What are we trying to bind? The target is a RelE/ParE family toxin from Herbaspirillum, the toxin half of a type II toxin-antitoxin system, in which a partner antitoxin normally holds the toxin in check. The sequence used here may be only one domain of it.

Target: MGLSVQQLAAVQEVLQDATHANALAALRSALPRLVCSRCDQEDMRGETPYWRGHRYALYLVDTDAHCWRVVDGPDEASGVVIVRFS

And where on it does the binder sit? Mostly on a helix near the start of the chain, where small or greasy residues (V5, L8, A9, A10, V14) mix with polar ones (Q6, Q12, Q16) and the acidic E13. Around it lie the loop residues L3 and S4, the strand residues Y50 and W51, and A30, P74 and D75 from other helices.

The first incumbent is a nanobody, numbered straight along its chain.

Starting binder: QVQLQESGGGLVQAGGSLRLSCAASGNISSTNVTGWYRQAPGKERELVAGITSGGGTVYADSVKGRFTISRDNAKNTVYLQMNSLKPEDTAVYYCAVFNVYGGRINEDATYWGQGTQVTVSS

Folding the sequences together gives this model.
Amino acid sequence: MGLSVQQLAAVQEVLQDATHANALAALRSALPRLVCSRCDQEDMRGETPYWRGHRYALYLVDTDAHCWRVVDGPDEASGVVIVRFS
Amino acid sequence: QVQLQESGGGLVQAGGSLRLSCAASGNISSTNVTGWYRQAPGKERELVAGITSGGGTVYADSVKGRFTISRDNAKNTVYLQMNSLKPEDTAVYYCAVFNVYGGRINEDATYWGQGTQVTVSS
Repeated sequence: MGLSVQQLAAVQEVLQDATHANALAALRSALPRLVCSRCDQEDMRGETPYWRGHRYALYLVDTDAHCWRVVDGPDEASGVVIVRFS
Repeated sequence: QVQLQESGGGLVQAGGSLRLSCAASGNISSTNVTGWYRQAPGKERELVAGITSGGGTVYADSVKGRFTISRDNAKNTVYLQMNSLKPEDTAVYYCAVFNVYGGRINEDATYWGQGTQVTVSS
């Protein structure tokens, strides 16, 4: 049914917190039912991030299909992809 | 010690517009979600729109494309622009702020406004 505002806030809270040595592990711990992945910048070439923090870009994805698909907003999203800036 | 003041409600004809405001006073630095909720007589309170401190927004299906939530950080104020209003939008609208940490709402840092009536006549 998409991401709730609570889930979205939790994702952004984790990604903004510079004390996480492994942000992906922190996301999976905070949101164990959300599909969370990390990709390189090249893997997301041509896609538009939903949100850009200081350390990560956040993409929302629909994971219902064989391949995940970047979506525009939380109502279609069943997962997230993060990309760390250098 | 946080107080929320809603304003902008009232009576409007179907098809009209209203802009609700939620001004926060006190220390809201521990909160990271602001939401607009509504409750019609005989119904449960439901989320209409929410905004995170990071700028992400979520909308109820029934209001998508008609309502817009936004934030003015300088004024500690969150707005709900309501366009193309319908009689079924008639309700008391409440502003709330929350703290979400570790994926959970911290209920001790949850604050609600007193509500503002929106009435949409045909």

How does it hold on? In its first loop, V33 rests on V5. In its second, T52 covers L8 and A9 and hydrogen-bonds to Q12, V58 sits against V5 and P74, and the backbones of G54 and T57 hydrogen-bond to W51 and Y50. K64, in the framework, forms a salt bridge with D75. In the third loop, V100 lies on Q6, A9 and A10, Y101 on E13, and I105 on Q6. Keep in mind that every structure here is a computer model, and every verdict on binding is a prediction drawn from those models, not a measurement.

After T52->S, G103->S and I105->G, does the binder grip the target more or less avidly? Much less avidly, by prediction, so the incumbent stays. T52 had covered L8 and A9 and bonded to Q12, I105 had rested on Q6, and G103 had only grazed A10 and A30. The model cannot place this mutant reliably, so its new contacts can't be read. Two of the three substitutions trim side chains that had touched the target, and lost packing may be part of the story.

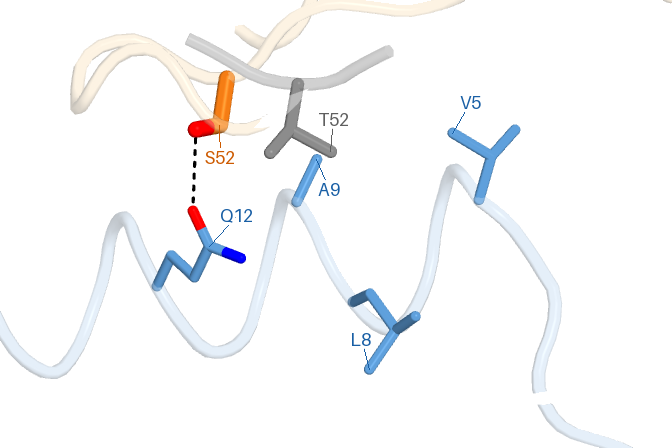
T52->S near V5, L8, A9 and Q12 of the target, with the old side chain in gray, the new one in orange and the target's residues in blue. These views use one predicted model apiece and draw its polar contacts as dashes; the description keeps to bonds found in a majority of the models.

Do N32->S, G103->L and R104->D together favour binding? They are predicted to disfavour it, and the incumbent stays. There are gains: L103 reaches Q6, and D104, where R104 had touched nothing steadily, hydrogen-bonds to the backbone of the target's R33. But the whole pose shifts. V33 trades V5 for A9, and T52 loses L8 and its bond to Q12. The new contacts probably don't repay the old ones.

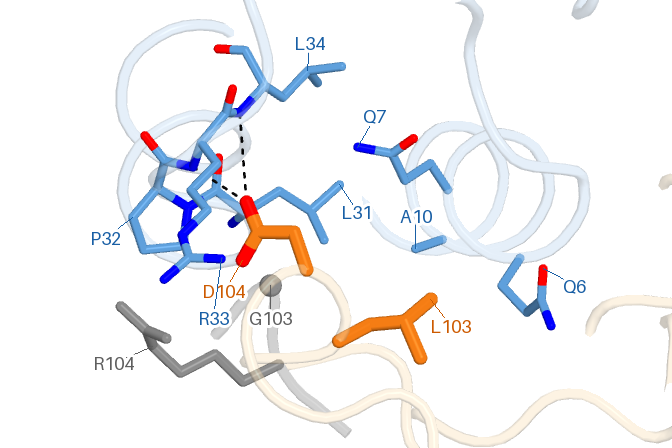
R104->D and G103->L beside Q6, A10, L31 and R33 of the target, with the old binder laid onto the new pose.

Are T31->R, G54->Q and Y101->F likely to make the binder stickier? Yes, it is expected to be stickier, and all three pass into the incumbent. The clearest change is at 54. G54 offered only its backbone to W51; Q54 keeps that bond, packs on Q12 and W51, and adds a hydrogen bond to Q16. A polar side chain plausibly suits this polar patch. R31 makes no steady contact yet, and F101 only brushes E13, where Y101 had packed on it, so their shares are unknown.

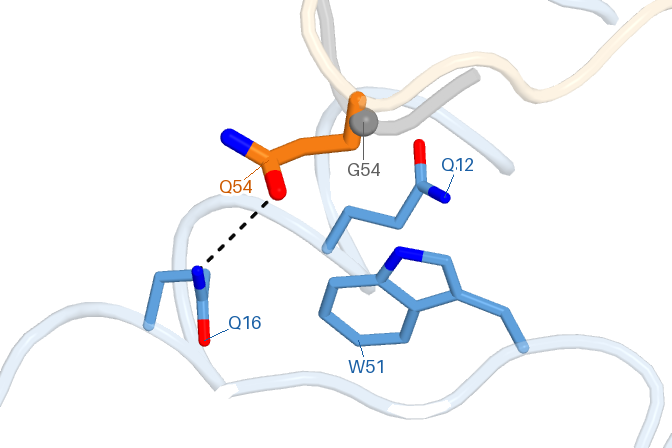
G54->Q beside Q12, Q16 and W51 of the target.

With N99->D and V100->P, is the target held more or less avidly? More avidly, the model predicts, and both substitutions join the incumbent. P100 still lies on A9 and A10, as V100 did, and its backbone now bonds to Q6. D99 merely grazes Q6. Nearby, S53 and Q54 gain hydrogen bonds to E13, and R31 now packs on it. A compact, nonpolar proline seems at home against two alanines, though the pair was only tried together.

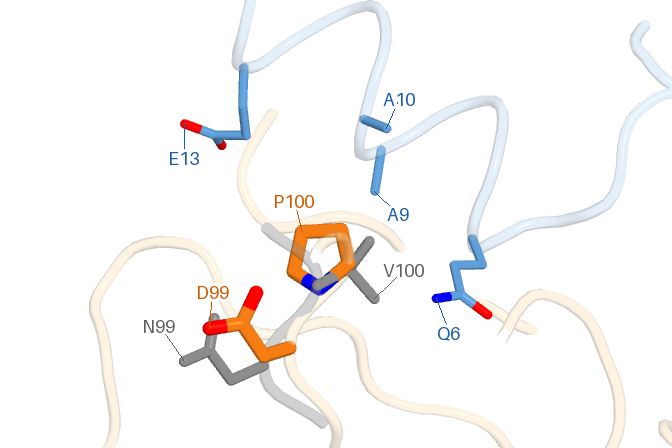
V100->P and N99->D near Q6, A9, A10 and E13 of the target.

What of V58->L with F101->Y: do they favour binding? They disfavour it strongly, by prediction, and neither is kept. L58 holds P74 but swaps V5 for S4. F101 had lain on A10, E13 and V14; Y101 touches nothing steadily. P100 also loses Q6, A9 and A10, while R31 gains a salt bridge with E13. Losing so much nonpolar contact in the third loop probably costs more than that one charge pair returns.

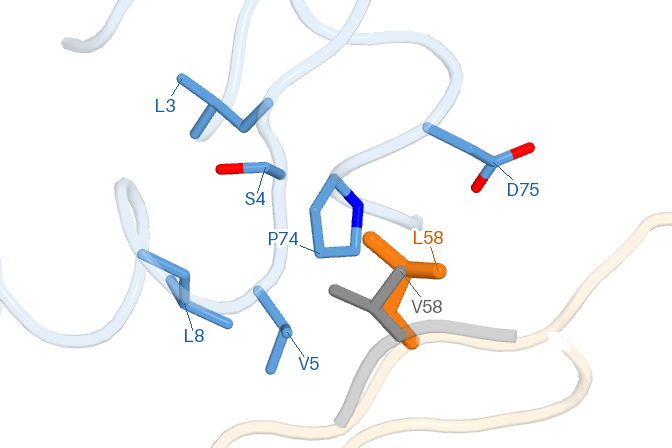
V58->L beside L3, S4, V5, L8 and P74 of the target.

Would T52->H, D99->Y and I105->L make a stickier binder? No, a far less sticky one is predicted, and the incumbent holds. T52 had fitted against L8 and A9 with a bond to Q12, and I105 had packed on Q6 and bonded to it through its backbone; D99 barely met Q6. No trustworthy placement emerges for the mutant. Histidine is bulkier than threonine, which may crowd position 52, but three changes came at once.

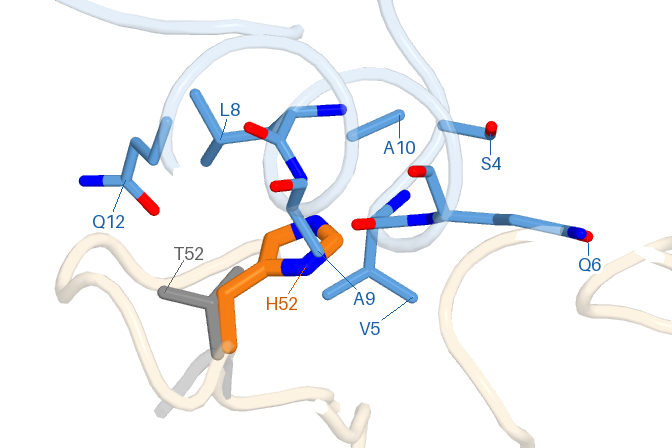
T52->H near L8, A9 and Q12 of the target, with the mutant laid onto the earlier pose.

If R31->L, D99->T and I105->M arrive together, is binding more or less avid? Far less avid, according to the prediction, so the incumbent is unchanged. R31 had packed on E13; L31 finds nothing. T99 also loses touch, and M105 keeps its packing on Q6 but not its backbone bond. The bonds from S53 and Q54 to E13 go too, though N32 picks one up. Leucine has no positive charge to offer the acidic E13, which may be part of the loss.

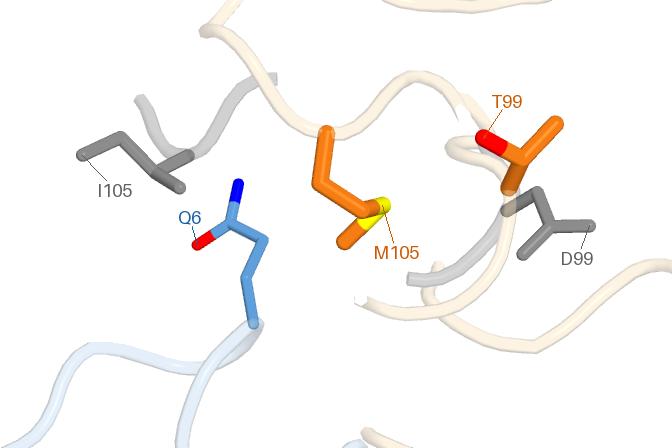
I105->M and D99->T near Q6 of the target, with the old binder laid onto the new pose.

Do Q54->H, G56->R and R104->H favour binding? They are predicted to disfavour it badly, and none is carried forward. Q54 had been a busy residue, packing on Q12, Q16 and W51 and bonding to E13 and Q16. G56 grazed L8, Q12 and Y50, and R104 grazed Q6. The mutant's pose is too uncertain to read. A large arginine in place of a glycine so close to the target could well be hard to fit.

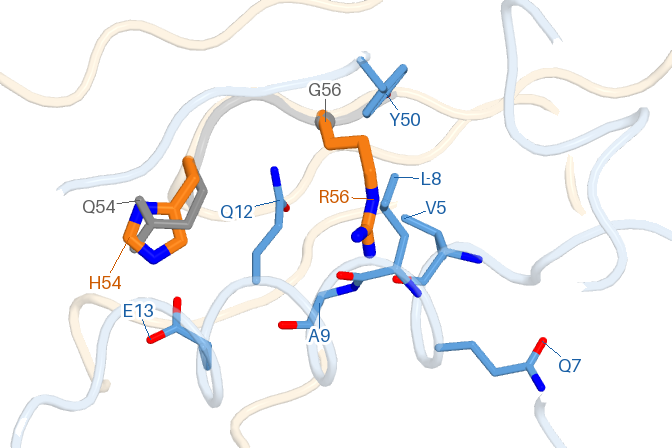
Q54->H and G56->R near L8, Q12, E13 and Y50 of the target, with the mutant laid onto the earlier pose.

Is the binder likely to be stickier with T52->P and P100->R? No, much less sticky by prediction, and the incumbent stands. T52 gives up its place on L8 and A9 and its bond to Q12; P100 had covered A9 and A10, with a backbone bond to Q6. Nothing dependable can be said of where the replacements go. One inference is that a long, charged arginine suits those small alanines poorly.

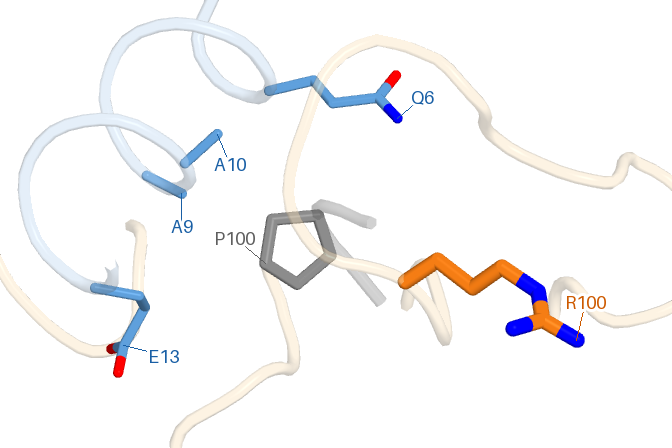
P100->R near Q6, A9, A10 and E13 of the target, with the mutant laid onto the earlier pose.

Now G56->N, V58->I and N106->A: more avid, or less? Far less, the prediction says, and the incumbent remains. V58 had rested on V5 and P74, G56 had skimmed L8, Q12 and Y50, and N106 had met nothing steadily. Again the model fails to settle on a pose. Added bulk at 56 or 58 may be what the surface resists, but this mutant can't say which.

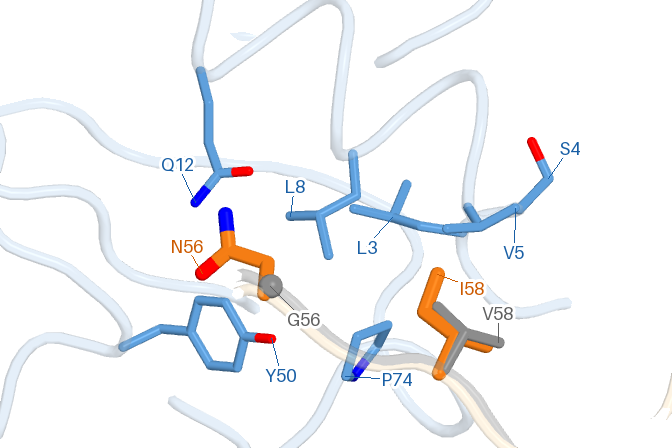
V58->I and G56->N near V5, L8, Q12, Y50 and P74 of the target, with the mutant laid onto the earlier pose.

Do T57->S, V58->L and F101->N favour binding to the target? They strongly disfavour it, as modelled, and all are dropped. S57 keeps the backbone bond to Y50, so that contact isn't what fails. L58 again leaves V5 for S4, N101 loses A10, E13 and V14, and P100 lets go of Q6, A9 and A10 as the pose shifts. A polar asparagine is probably a poor stand-in for phenylalanine's greasy contact.

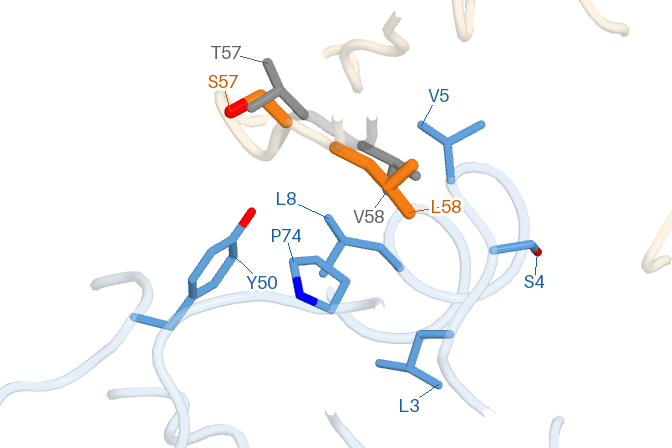
V58->L and T57->S near S4, V5, L8, Y50 and P74 of the target.

Could T52->F, G56->H and I105->T make the binder stickier? Unlikely: it is predicted to be far less sticky, and the incumbent stays. The contacts at stake are T52 on L8, A9 and Q12, G56 lightly on L8, Q12 and Y50, and I105 on Q6. The mutant has no dependable pose to compare. Phenylalanine is much larger than threonine and can't form its hydrogen bond to Q12, which may count against it.

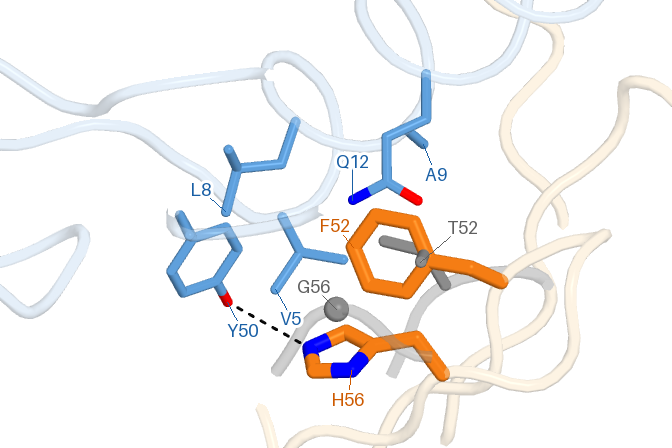
T52->F and G56->H near V5, L8, A9, Q12 and Y50 of the target.

With R31->I and I105->L, does the binder hold more or less avidly? Less avidly, by prediction, so neither is adopted. I31 loses E13 and L105 loses Q6. S53 and Q54 drop their bonds to E13, and P100 its backbone bond to Q6. N32 does move in on E13, packing and bonding there, but apparently without making up the difference. As with leucine, isoleucine brings no charge to meet E13.

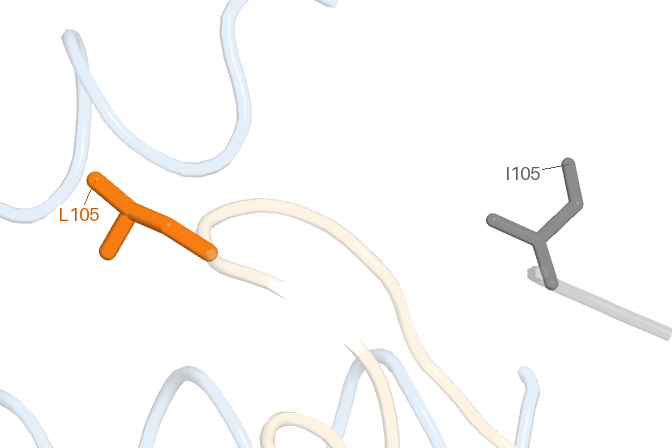
I105->L with the old binder laid onto the new pose, where no target residue is close enough to be drawn.

Do Q54->L, F101->S and N106->Q favour binding? They are expected to disfavour it, and the incumbent is kept. L54 still packs on Q12, E13, Q16 and W51, and its backbone bonds to Q12 and W51, but the side-chain bonds to E13 and Q16 are gone. S101 touches nothing steadily, while Q106 just reaches Q6. So packing at 54 survives; the lost polar bonds and the lost phenylalanine are the likelier costs.

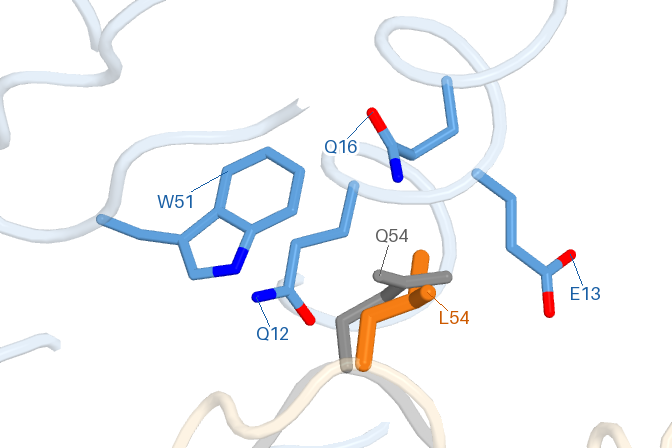
Q54->L beside Q12, E13, Q16 and W51 of the target.

Is the binder stickier with P100->R and G103->R? No, far less sticky in the prediction, and both are set aside. Neither arginine makes steady contact, so P100's hold on Q6, A9 and A10 vanishes, as does G103's light touch on Q6. S53 and Q54 lose E13, and F101 loses A10. Large charged side chains seem out of place beside the alanines.

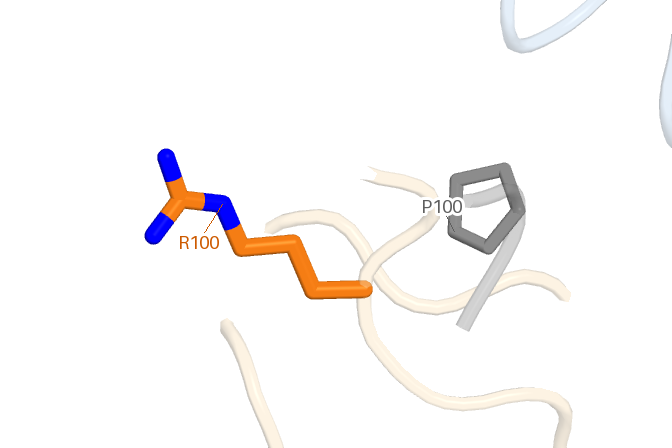
P100->R with the old binder laid onto the new pose, where no target residue is close enough to be drawn.

What happens to avidity with V58->I and F98->H? It falls sharply, by prediction, and the incumbent survives. Yet look locally: I58 keeps V5 and P74 and adds S4, and H98 still packs on Q6 and gains a hydrogen bond to it. The losses are next door, where P100 gives up its bond to Q6 and its contact with A10, and F101 leaves V14. Those only partly explain so large a drop.

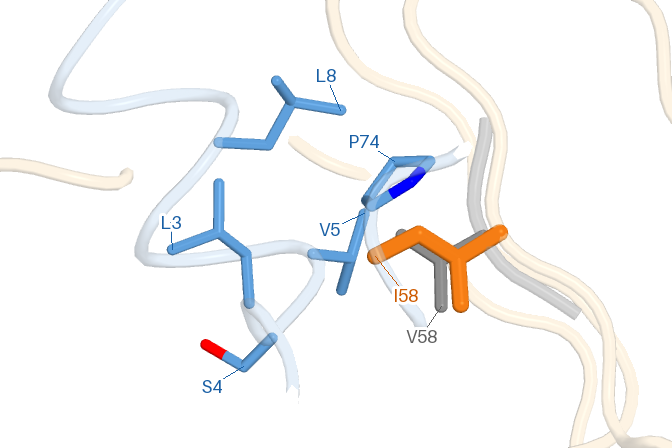
V58->I near S4, V5, L8 and P74 of the target.

Do S53->G, R104->D and N106->G favour binding? They are predicted to favour it, and all three enter the incumbent. S53 had bonded to E13, and G53 only brushes it, but Q54 now packs on E13 as well as bonding to it. D104 gives up a faint touch on Q6, and G106, like N106, meets nothing steadily. The contacts don't really explain the gain.

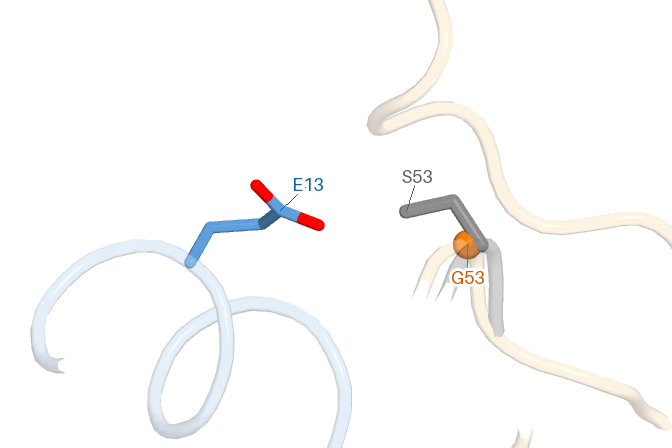
S53->G beside E13 of the target.

Which design, then, comes out best overall? This last incumbent, carrying T31->R, S53->G, G54->Q, N99->D, V100->P, Y101->F, R104->D and N106->G. It is predicted to bind far better than the starting nanobody.

Final binder: QVQLQESGGGLVQAGGSLRLSCAASGNISSRNVTGWYRQAPGKERELVAGITGQGGTVYADSVKGRFTISRDNAKNTVYLQMNSLKPEDTAVYYCAVFDPFGGDIGEDATYWGQGTQVTVSS

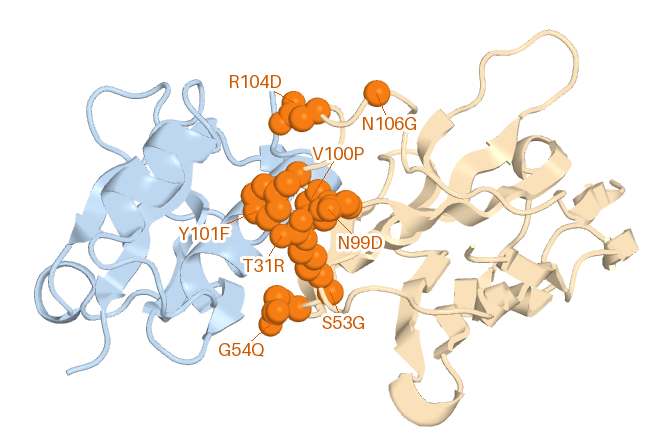
The whole final complex, with the target in pale blue, the binder in pale orange, and the side chains that differ from the start as orange spheres.

So what does this target want from a binder? The predictions favour a close, mostly nonpolar fit along the helix, with polar groups placed where it turns polar. At 52, keep threonine against L8, A9 and Q12: serine, histidine, proline and phenylalanine all sit in losing mutants. At 58, keep valine against V5 and P74, since leucine and isoleucine each lose twice. At 100, proline suits A9 and A10, and arginine fails twice. At 101, phenylalanine looks better than tyrosine, asparagine or serine over A10, E13 and V14.

For the polar patch, the models favour glutamine at 54, which reaches Q12, E13, Q16 and W51; histidine and leucine there belong to losing mutants. Arginine at 31 offers E13 a positive charge that leucine and isoleucine lack. K64 pairs with D75 throughout the best designs, though no substitution tests it.

What should be avoided? Bulk at 56, where arginine, asparagine and histidine all lose, and changes to I105, since glycine, leucine, methionine and threonine all appear in losing company. Keep the doubt, though: every mutant here combines substitutions, so these are patterns, not isolated effects. Position 104 shows why, with aspartate in one losing mutant and one winning one.